Designing an antibody Fv against an Alicyclobacillus PqqD family protein

The target, a PqqD family protein: MNLTQYYRWNENVEAIEMEGQWVILHAEHNTVTKLNETGGFIWSLLQKGQDVNLIVDTVTEKFGVNRLQAQTDVEAFLSQLEQVDVIVSDD

The starting Fv: VH: EVQLVESGGGLVQPGGSLRLSCAASGFTFSSYDIHWVRQAPGKGLEWVASIDPEFGSTSYADSVKGRFTISADTSKNTAYLQMNSLRAEDTAVYYCARDPGESGGFIVYLNLAYWGQGTLVTVSS VL: DIQMTQSPSSLSASVGDRVTITCRASQSISSVLAWYQQKPGSAPSLLIYSASKLQSGVPSRFSGSRSGTDFTLTISSLQPEDFATYYCQQVGIGLRWTFGQGTKVEIK

This is the structural model for those sequences.
């Protein structure tokens, strides 16, 4: 994955935050995606226009985890979100 | 191997209390939501409560809200269902269950791939 | 409250028959749907998730489909081991889980 890539929320999703967790409804597909606390944190960072590298740095600092593992997990997560069409690459 | 083992069921009088345990093994306990689903004799499945052990977020069915409390102890890899003010209609086999989610993932799946064997709670005078 | 109306409540069929079970959601807000099989004396087991995707190890004779708020489980050619009760399940935005009432499938 290109670490300088930007992603943004798909315009066709509606998201509701409840107690630090996000429930994302895709209006065209009528699908629901639930994120855990860490997933919700990353989801909120996408709204701030961070590239993948900055997202990985922010996650690593916040959770005190190994950066290589954080990079692997963040990349897999963003790929999964793109596959279900709740985020799009921003070029 | 993912395993969930319920315990703590038994016979209790109406108005009484009981605590169920769900002992988990074979996965990182704090990374997955844990759910209680019950089934009255000869009846269908009814969701009871859910917990995120890492964040502590909970949700409850209306039929049990205010009477039941779900909790988790990550140091013991165990979820609990504290049942108070029990009624005859709470008589059921209680299952704990977990989603199919992957270790280290951030998506929480909304279906139940792993189930315990169940523990019977009988509320009778 | 989102309600799941499952039909039929029971059916009898012969080995080899095509069997169709339907769940209707009372609202079109959520589309996360799973199907479970439960044999007597056992915990439920997951068959279908995300309305149409087969869980690992589930025979290909099982399939799920969706049309609007109607969700369908189909067994293309009923086998003796398919005698069981089947439940649909969804989760609404409020994170409330709802099961259908169940369909008991009996083999003639």
């Amino acid at each position: 994955m290109n670490l300088t890539q930007y992603y943004r929320w798909n315009e066709n999703v509606e998201a509701i935050e409840m107690e630090g967790q996000w429930v994302i409804l895709h209006a065209e597909h009528n699908t629901v995606t639930k994120l855990n606390e860490t997933g919700g944190f990353i989801w909120s960072l996408l709204q701030k226009g961070q590239d993948v590298n900055l997202i990985v740095d922010t996650v690593t600092e916040k959770f005190g985890v190994n950066r290589l593992q954080a990079q692997t997990d963040v990349e897999a997560f963003l790929s999964q979100l793109e596959q279900v069409d709740v985020i799009v690459s921003d070029d | 191997e993912v395993q969930l083992v319920e315990s703590g069921g038994g016979l209790v009088q109406p108005g009484g209390s009981l605590r169920l345990s769900c002992a988990a093994s074979g996965f990182t306990f704090s990374s997955y939501d844990i759910h209680w689903v019950r089934q009255a004799p000869g009846k269908g499945l009814e969701w009871v409560a859910s917990i995120d052990p890492e964040f502590g977020s909970t949700s409850y069915a209306d039929s049990v809200k205010g009477r039941f409390t779900i909790s988790a102890d990550t140091s013991k890899n165990t979820a609990y269902l504290q049942m108070n003010s029990l009624r005859a209609e709470d008589t059921a086999v209680y299952y704990c269950a977990r989603d199919p989610g992957e270790s280290g993932g951030f998506i929480v799946y909304l279906n139940l791939a792993y189930w315990g064997q169940g523990t019977l709670v009988t509320v009778s005078s | 409250d989102i309600q799941m109306t499952q039909s039929p409540s029971s059916l009898s069929a012969s080995v080899g028959d095509r069997v169709t079970i339907t769940c209707r959601a009372s609202q079109s807000i959520s589309s996360v749907l799973a199907w479970y099989q439960q044999k007597p004396g056992s915990a439920p087991s997951l068959l279908i998730y995300s309305a149409s995707k087969l869980q690992s190890g589930v025979p290909s004779r099982f399939s799920g489909s969706r049309s609007g708020t109607d969700f369908t489980l189909t067994i293309s050619s009923l086998q003796p081991e398919d005698f069981a009760t089947y439940y649909c399940q969804q989760v609404g935005i409020g994170l409330r889980w709802t099961f259908g009432q169940g369909t008991k499938v009996e083999i003639k």

Binder residues carry VH or VL, numbered sequentially along each chain; unprefixed residues are the target's. All structures and binding effects here are computed, not measured.

The site spans target strands and helices. Initially, VH Phe106 in CDR-H3 lies against Thr38, Gly39, Ile42, Asp73 and Phe77. Its backbone hydrogen-bonds to that of Asn36, and VH Val108 pairs likewise with Lys34, which forms a salt bridge with VH Asp33. CDR-H2 meets Gln21 and Glu37, while the VL loops cover Leu25, Asn30, Val32 and their neighbours.

Q: In the model, do VH Asp52→Tyr, VH Phe106→Gln and VL Ile93→Trp tighten or loosen the complex?

A: They loosen it greatly, leaving no reliable structure. Polar glutamine may substitute poorly for a ring beside Ile42 and Phe77, and the other substitutions add bulk near Gln21 and Leu25. Any could be responsible.

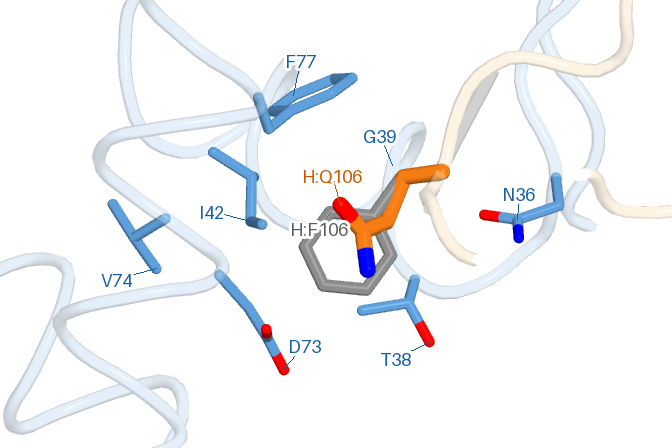
VH Phe106→Gln near Ile42, Asp73 and Phe77, with the old side chain gray, the new orange and target residues blue. Here and below, any dashes link polar atoms that lie close in one sampled model; the description keeps to bonds found in a majority of the models.

Q: Are VH Phe55→Thr, VH Val108→Tyr and VL Ser30→Phe predicted to strengthen or weaken the complex?

A: They weaken it severely, and the Fv's placement becomes uncertain. Threonine removes a ring that rests on Glu37, while tyrosine may be too large for valine's place against Lys34 and Asn36.

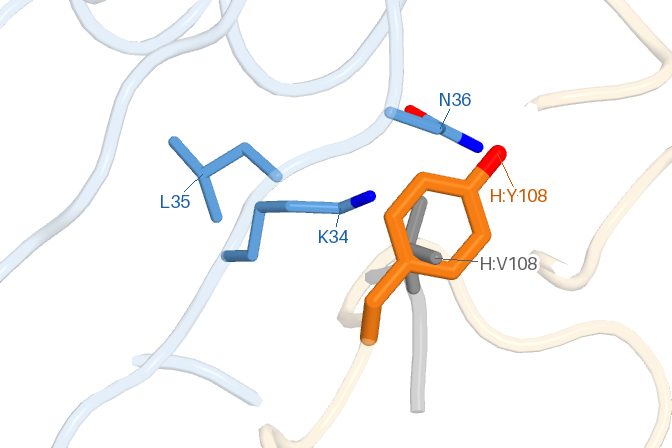
VH Val108→Tyr beside Lys34, Leu35 and Asn36.

Q: Do VL Ser28→Val, VL Val32→Pro and VL Leu95→His strengthen the binder's hold?

A: No, predicted binding gets much weaker, with no dependable geometry. Proline could distort CDR-L1 where it meets target Val32, and histidine brings polarity where leucine contacts Met18, Val23 and Lys34.

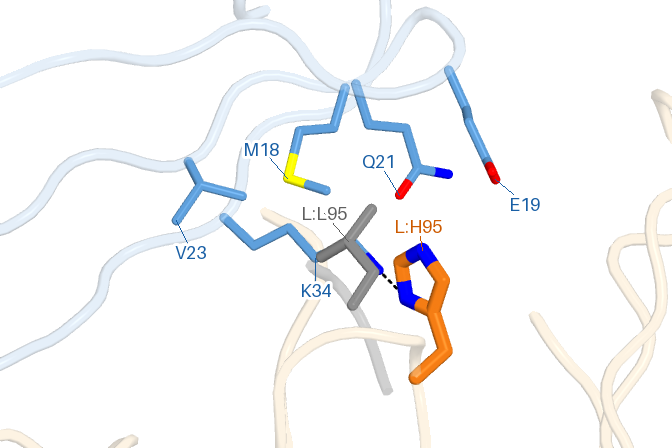
VL Leu95→His near Met18, Val23 and Lys34.

Q: In what direction, if any, would VH Val108→Gln, VH Leu110→Val and VL Ser31→Gln move predicted binding?

A: Sharply downward. The new contacts are uncertain, but the VH substitutions plausibly reduce nonpolar cover over Val32 and Lys34, one by adding polarity, the other by shortening a side chain.

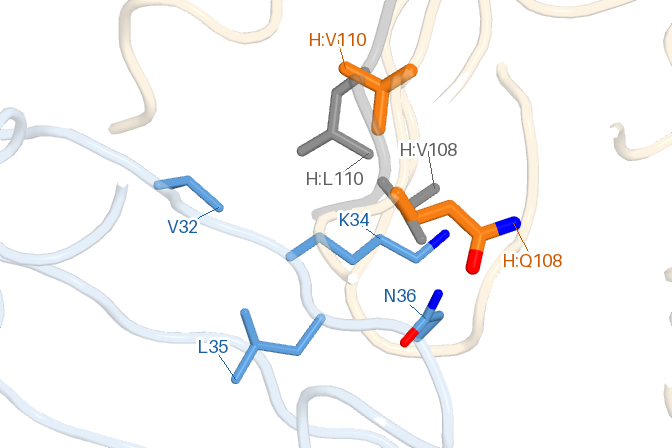
VH Val108→Gln and VH Leu110→Val with Val32, Lys34 and Asn36.

Q: By best estimate, do VH Asp33→Trp, VH Phe55→Ser and VL Ser31→Phe strengthen, weaken or preserve binding?

A: They weaken it greatly, by this estimate, and yield no trustworthy arrangement. Removing the charge that pairs with Lys34 is a likely cost, inseparable here from losing a ring at Glu37 and adding one near Asn30.

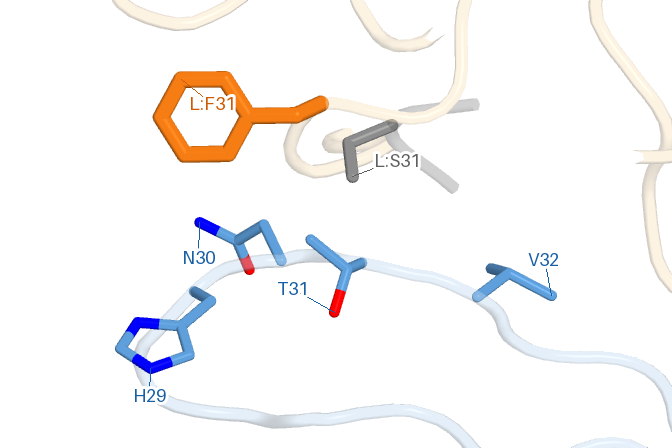
VL Ser31→Phe, overlaid on the earlier pose, near His29, Asn30 and Val32.

Q: In the model, do VH Phe29→Ile, VH Ser57→Thr and VL Ser31→Asn tighten or loosen the complex?

A: They tighten it, and this variant replaces the start as the working design. Where serine lies against Asn30, the longer VL Asn31 contacts Thr31 and hydrogen-bonds to the Val32 backbone; VL Ile29 also reaches both. VH Thr57 gives up serine's hydrogen bond to Gln21, and VH position 29 makes no lasting contact either way. A better seated CDR-L1 may explain the gain, though no substitution is isolated.

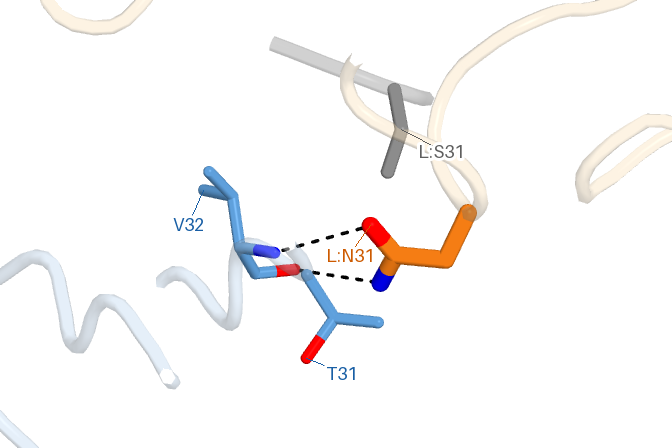
VL Ser31→Asn with Thr31 and Val32, the old binder overlaid on the new pose.

Q: Are VH Asp52→Ser, VH Pro100→Gly and VL Gly92→Asn predicted to strengthen or weaken the complex?

A: They strengthen it, and all are kept. Only VH Ser52 engages the target steadily, adding a hydrogen bond to Gln21. Nearby, VH Glu54 gains one to the Glu37 backbone and VH Phe55 reaches Gly20 and Asn36, while CDR-L1 loses some contacts. Together the substitutions may let CDR-H2 settle closer.

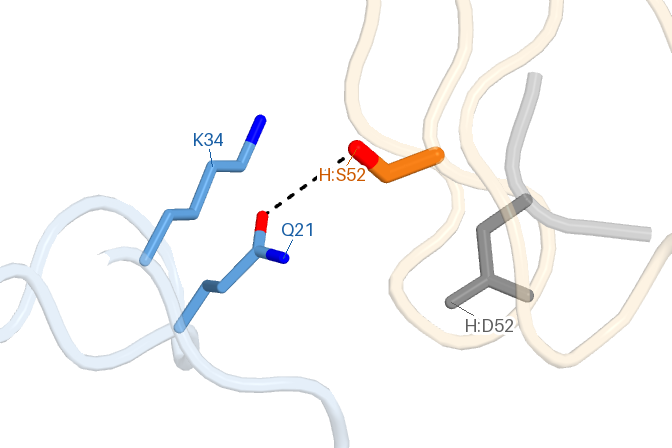
VH Asp52→Ser with Gln21 and Lys34.

Q: Do VH Ser52→Asp, VH Phe106→Ile and VH Val108→Leu strengthen the binder's hold?

A: No, predicted binding gets far weaker, and the complex cannot be modelled reliably. The hydroxyl bonded to Gln21 is gone. Both CDR-H3 replacements remain hydrophobic, so any cost there probably comes from shape.

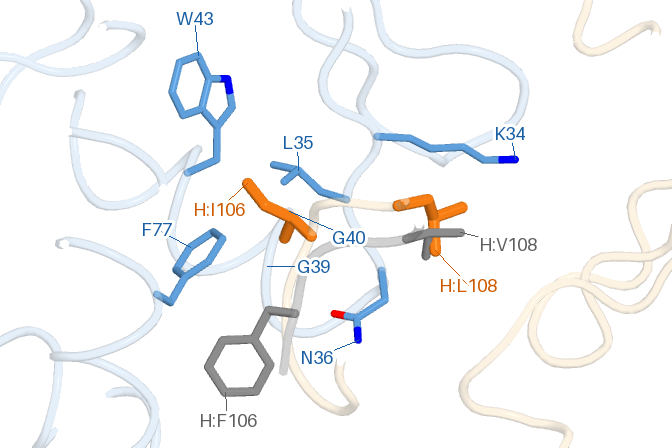
VH Phe106→Ile and VH Val108→Leu, overlaid on the earlier pose, near Lys34, Asn36 and Phe77.

Q: In what direction, if any, would VL Ile93→Leu move predicted binding?

A: Upward, so it joins the working design. Isoleucine by now only grazes Met18, whereas leucine rests against Leu25. Moving the branch point apparently improves the nonpolar fit at unchanged size, even though VH Ser52 loses its hydrogen bond to Gln21.

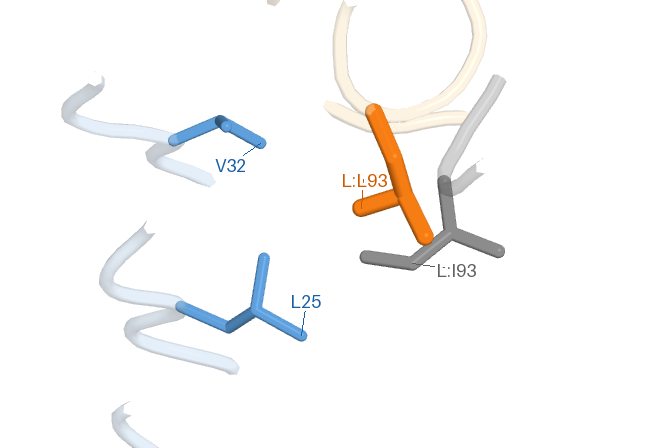
VL Ile93→Leu with Leu25 and Val32.

Q: By best estimate, do VH Ser31→Thr, VH Phe106→Val and VL Leu93→Met strengthen, weaken or preserve binding?

A: They weaken it heavily, by this estimate, with no convincing placement. Valine is probably too short to fill the ring's space between the helices, and flexible methionine may fit Leu25 less well.

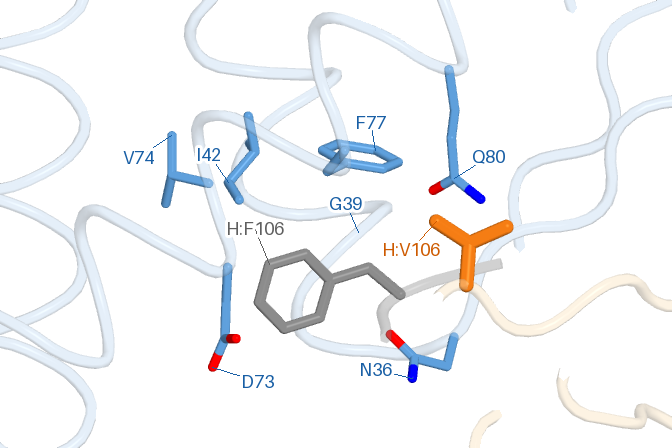
VH Phe106→Val, overlaid on the earlier pose, near Ile42, Val74 and Phe77.

Q: In the model, do VH Gly104→Leu, VH Phe106→Tyr and VL Leu93→Phe tighten or loosen the complex?

A: They loosen it greatly, which the contacts do not explain. VH Tyr106 keeps phenylalanine's partners, VH Leu104 brushes Gln69 and Asp73, and VL Phe93 adds Ile16, Val23 and Val32 to Leu25. Lost glycine flexibility or crowding by larger side chains is possible.

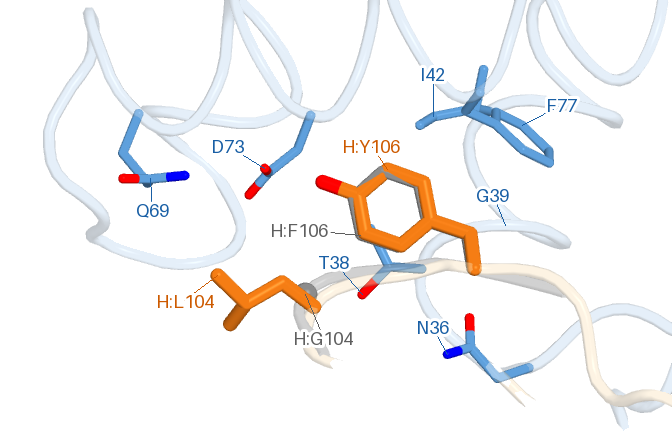
VH Phe106→Tyr and VH Gly104→Leu with Ile42, Gln69, Asp73 and Phe77.

Q: Is VH Glu54→Gln predicted to strengthen or weaken the complex?

A: It does neither appreciably, and is not kept. The amide retains the hydrogen bond to the Glu37 backbone and removes a pairing of like charges, but VL Leu93 loses contact with Leu25. The repulsion may be mild, or its relief offset.

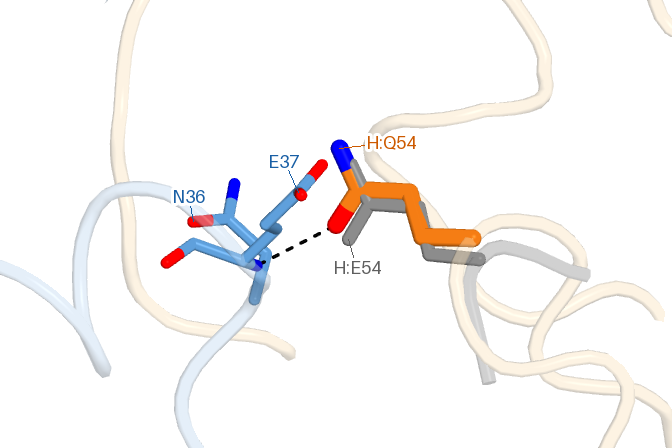
VH Glu54→Gln beside Asn36 and Glu37.

Q: Do VH Phe55→His, VH Thr57→Ile and VH Phe106→Tyr strengthen the binder's hold?

A: No, predicted binding stays roughly where it was, and the working design stands. VH His55 keeps Gly20, Gln21 and Glu37 but loses Asn36; VH Ile57 contacts Gln21 as well as Glu19. VH Tyr106 again preserves the ring's contacts, suggesting that the earlier tyrosine trial suffers from its other substitutions.

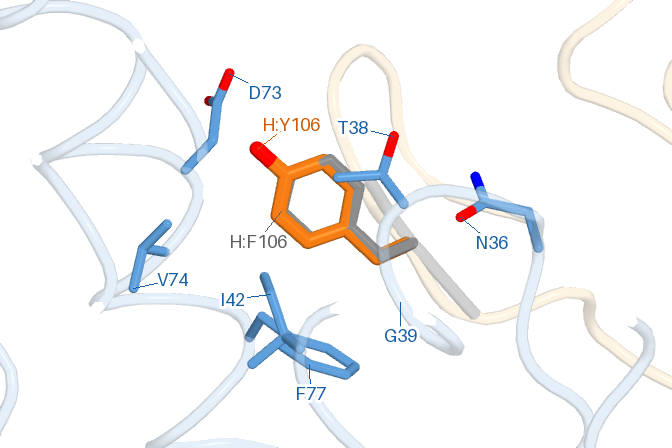
VH Phe106→Tyr among Thr38, Ile42, Val74 and Phe77.

Q: In what direction, if any, would VH Val108→His move predicted binding?

A: Steeply downward. Backbone pairing and contacts with Lys34 and Asn36 persist, and VH Phe106 losing Val74 hardly explains so large a drop. Histidine, tyrosine, glutamine and leucine are all larger than valine and lack its beta branch, so a compact, strand-favoring residue may matter here.

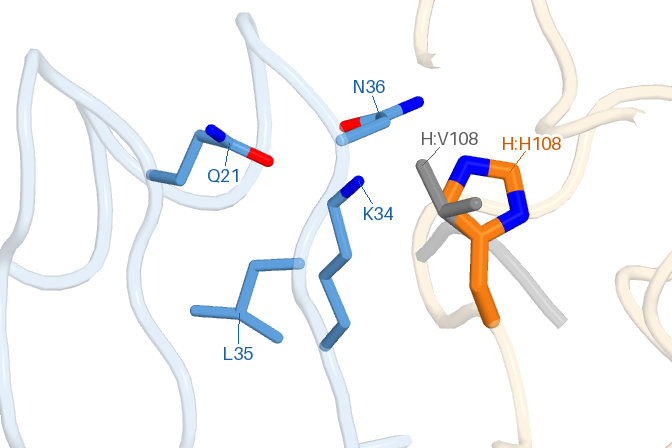
VH Val108→His with Gln21, Lys34 and Asn36.

Q: By best estimate, does VL Ser30→Lys strengthen, weaken or preserve binding?

A: It weakens binding, by this estimate. Lysine lies against Asn30 and Val32, which serine only skims, so lost contact is not the cause. Confining a long, charged side chain without an acidic partner may be.

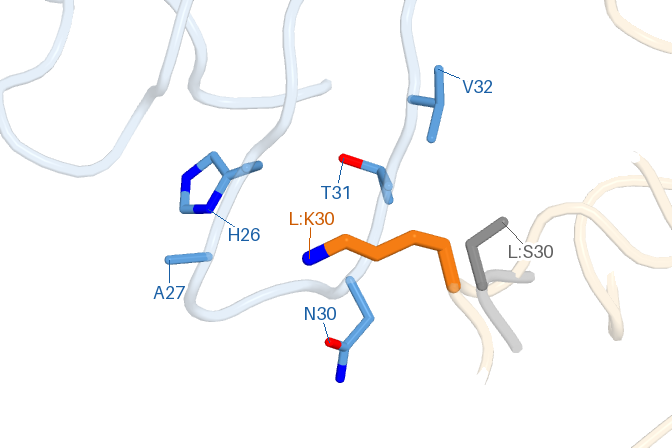
VL Ser30→Lys near Asn30, Thr31 and Val32.

The best design overall carries VH Phe29→Ile, VH Asp52→Ser, VH Ser57→Thr, VH Pro100→Gly, VL Ser31→Asn, VL Gly92→Asn and VL Ile93→Leu. Its interface is confidently modelled, and its predicted binding is far better than the start's.

Its sequence: VH: EVQLVESGGGLVQPGGSLRLSCAASGFTISSYDIHWVRQAPGKGLEWVASISPEFGTTSYADSVKGRFTISADTSKNTAYLQMNSLRAEDTAVYYCARDGGESGGFIVYLNLAYWGQGTLVTVSS VL: DIQMTQSPSSLSASVGDRVTITCRASQSISNVLAWYQQKPGSAPSLLIYSASKLQSGVPSRFSGSRSGTDFTLTISSLQPEDFATYYCQQVNLGLRWTFGQGTKVEIK

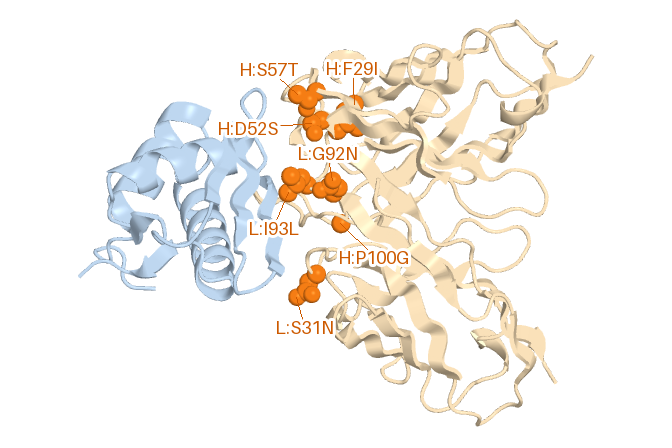
The final complex, target pale blue and binder pale orange, with side chains that differ from the start as orange spheres.

The predictions favor a CDR-H3 whose backbone pairs with Lys34 and Asn36, carrying an aromatic ring at VH 106 and compact valine at VH 108, together with leucine at VL 93 against Leu25. Less certainly, since the evidence comes from grouped substitutions, they favor an acid at VH 33 for Lys34, serine at VH 52, a ring at VH 55 and asparagine at VL 31. They argue against larger residues at VH 108, lysine at VL 30 and probably nonaromatic residues at VH 106. Extra contact alone is a poor guide, as bulkier side chains can touch more of this target while lowering predicted binding.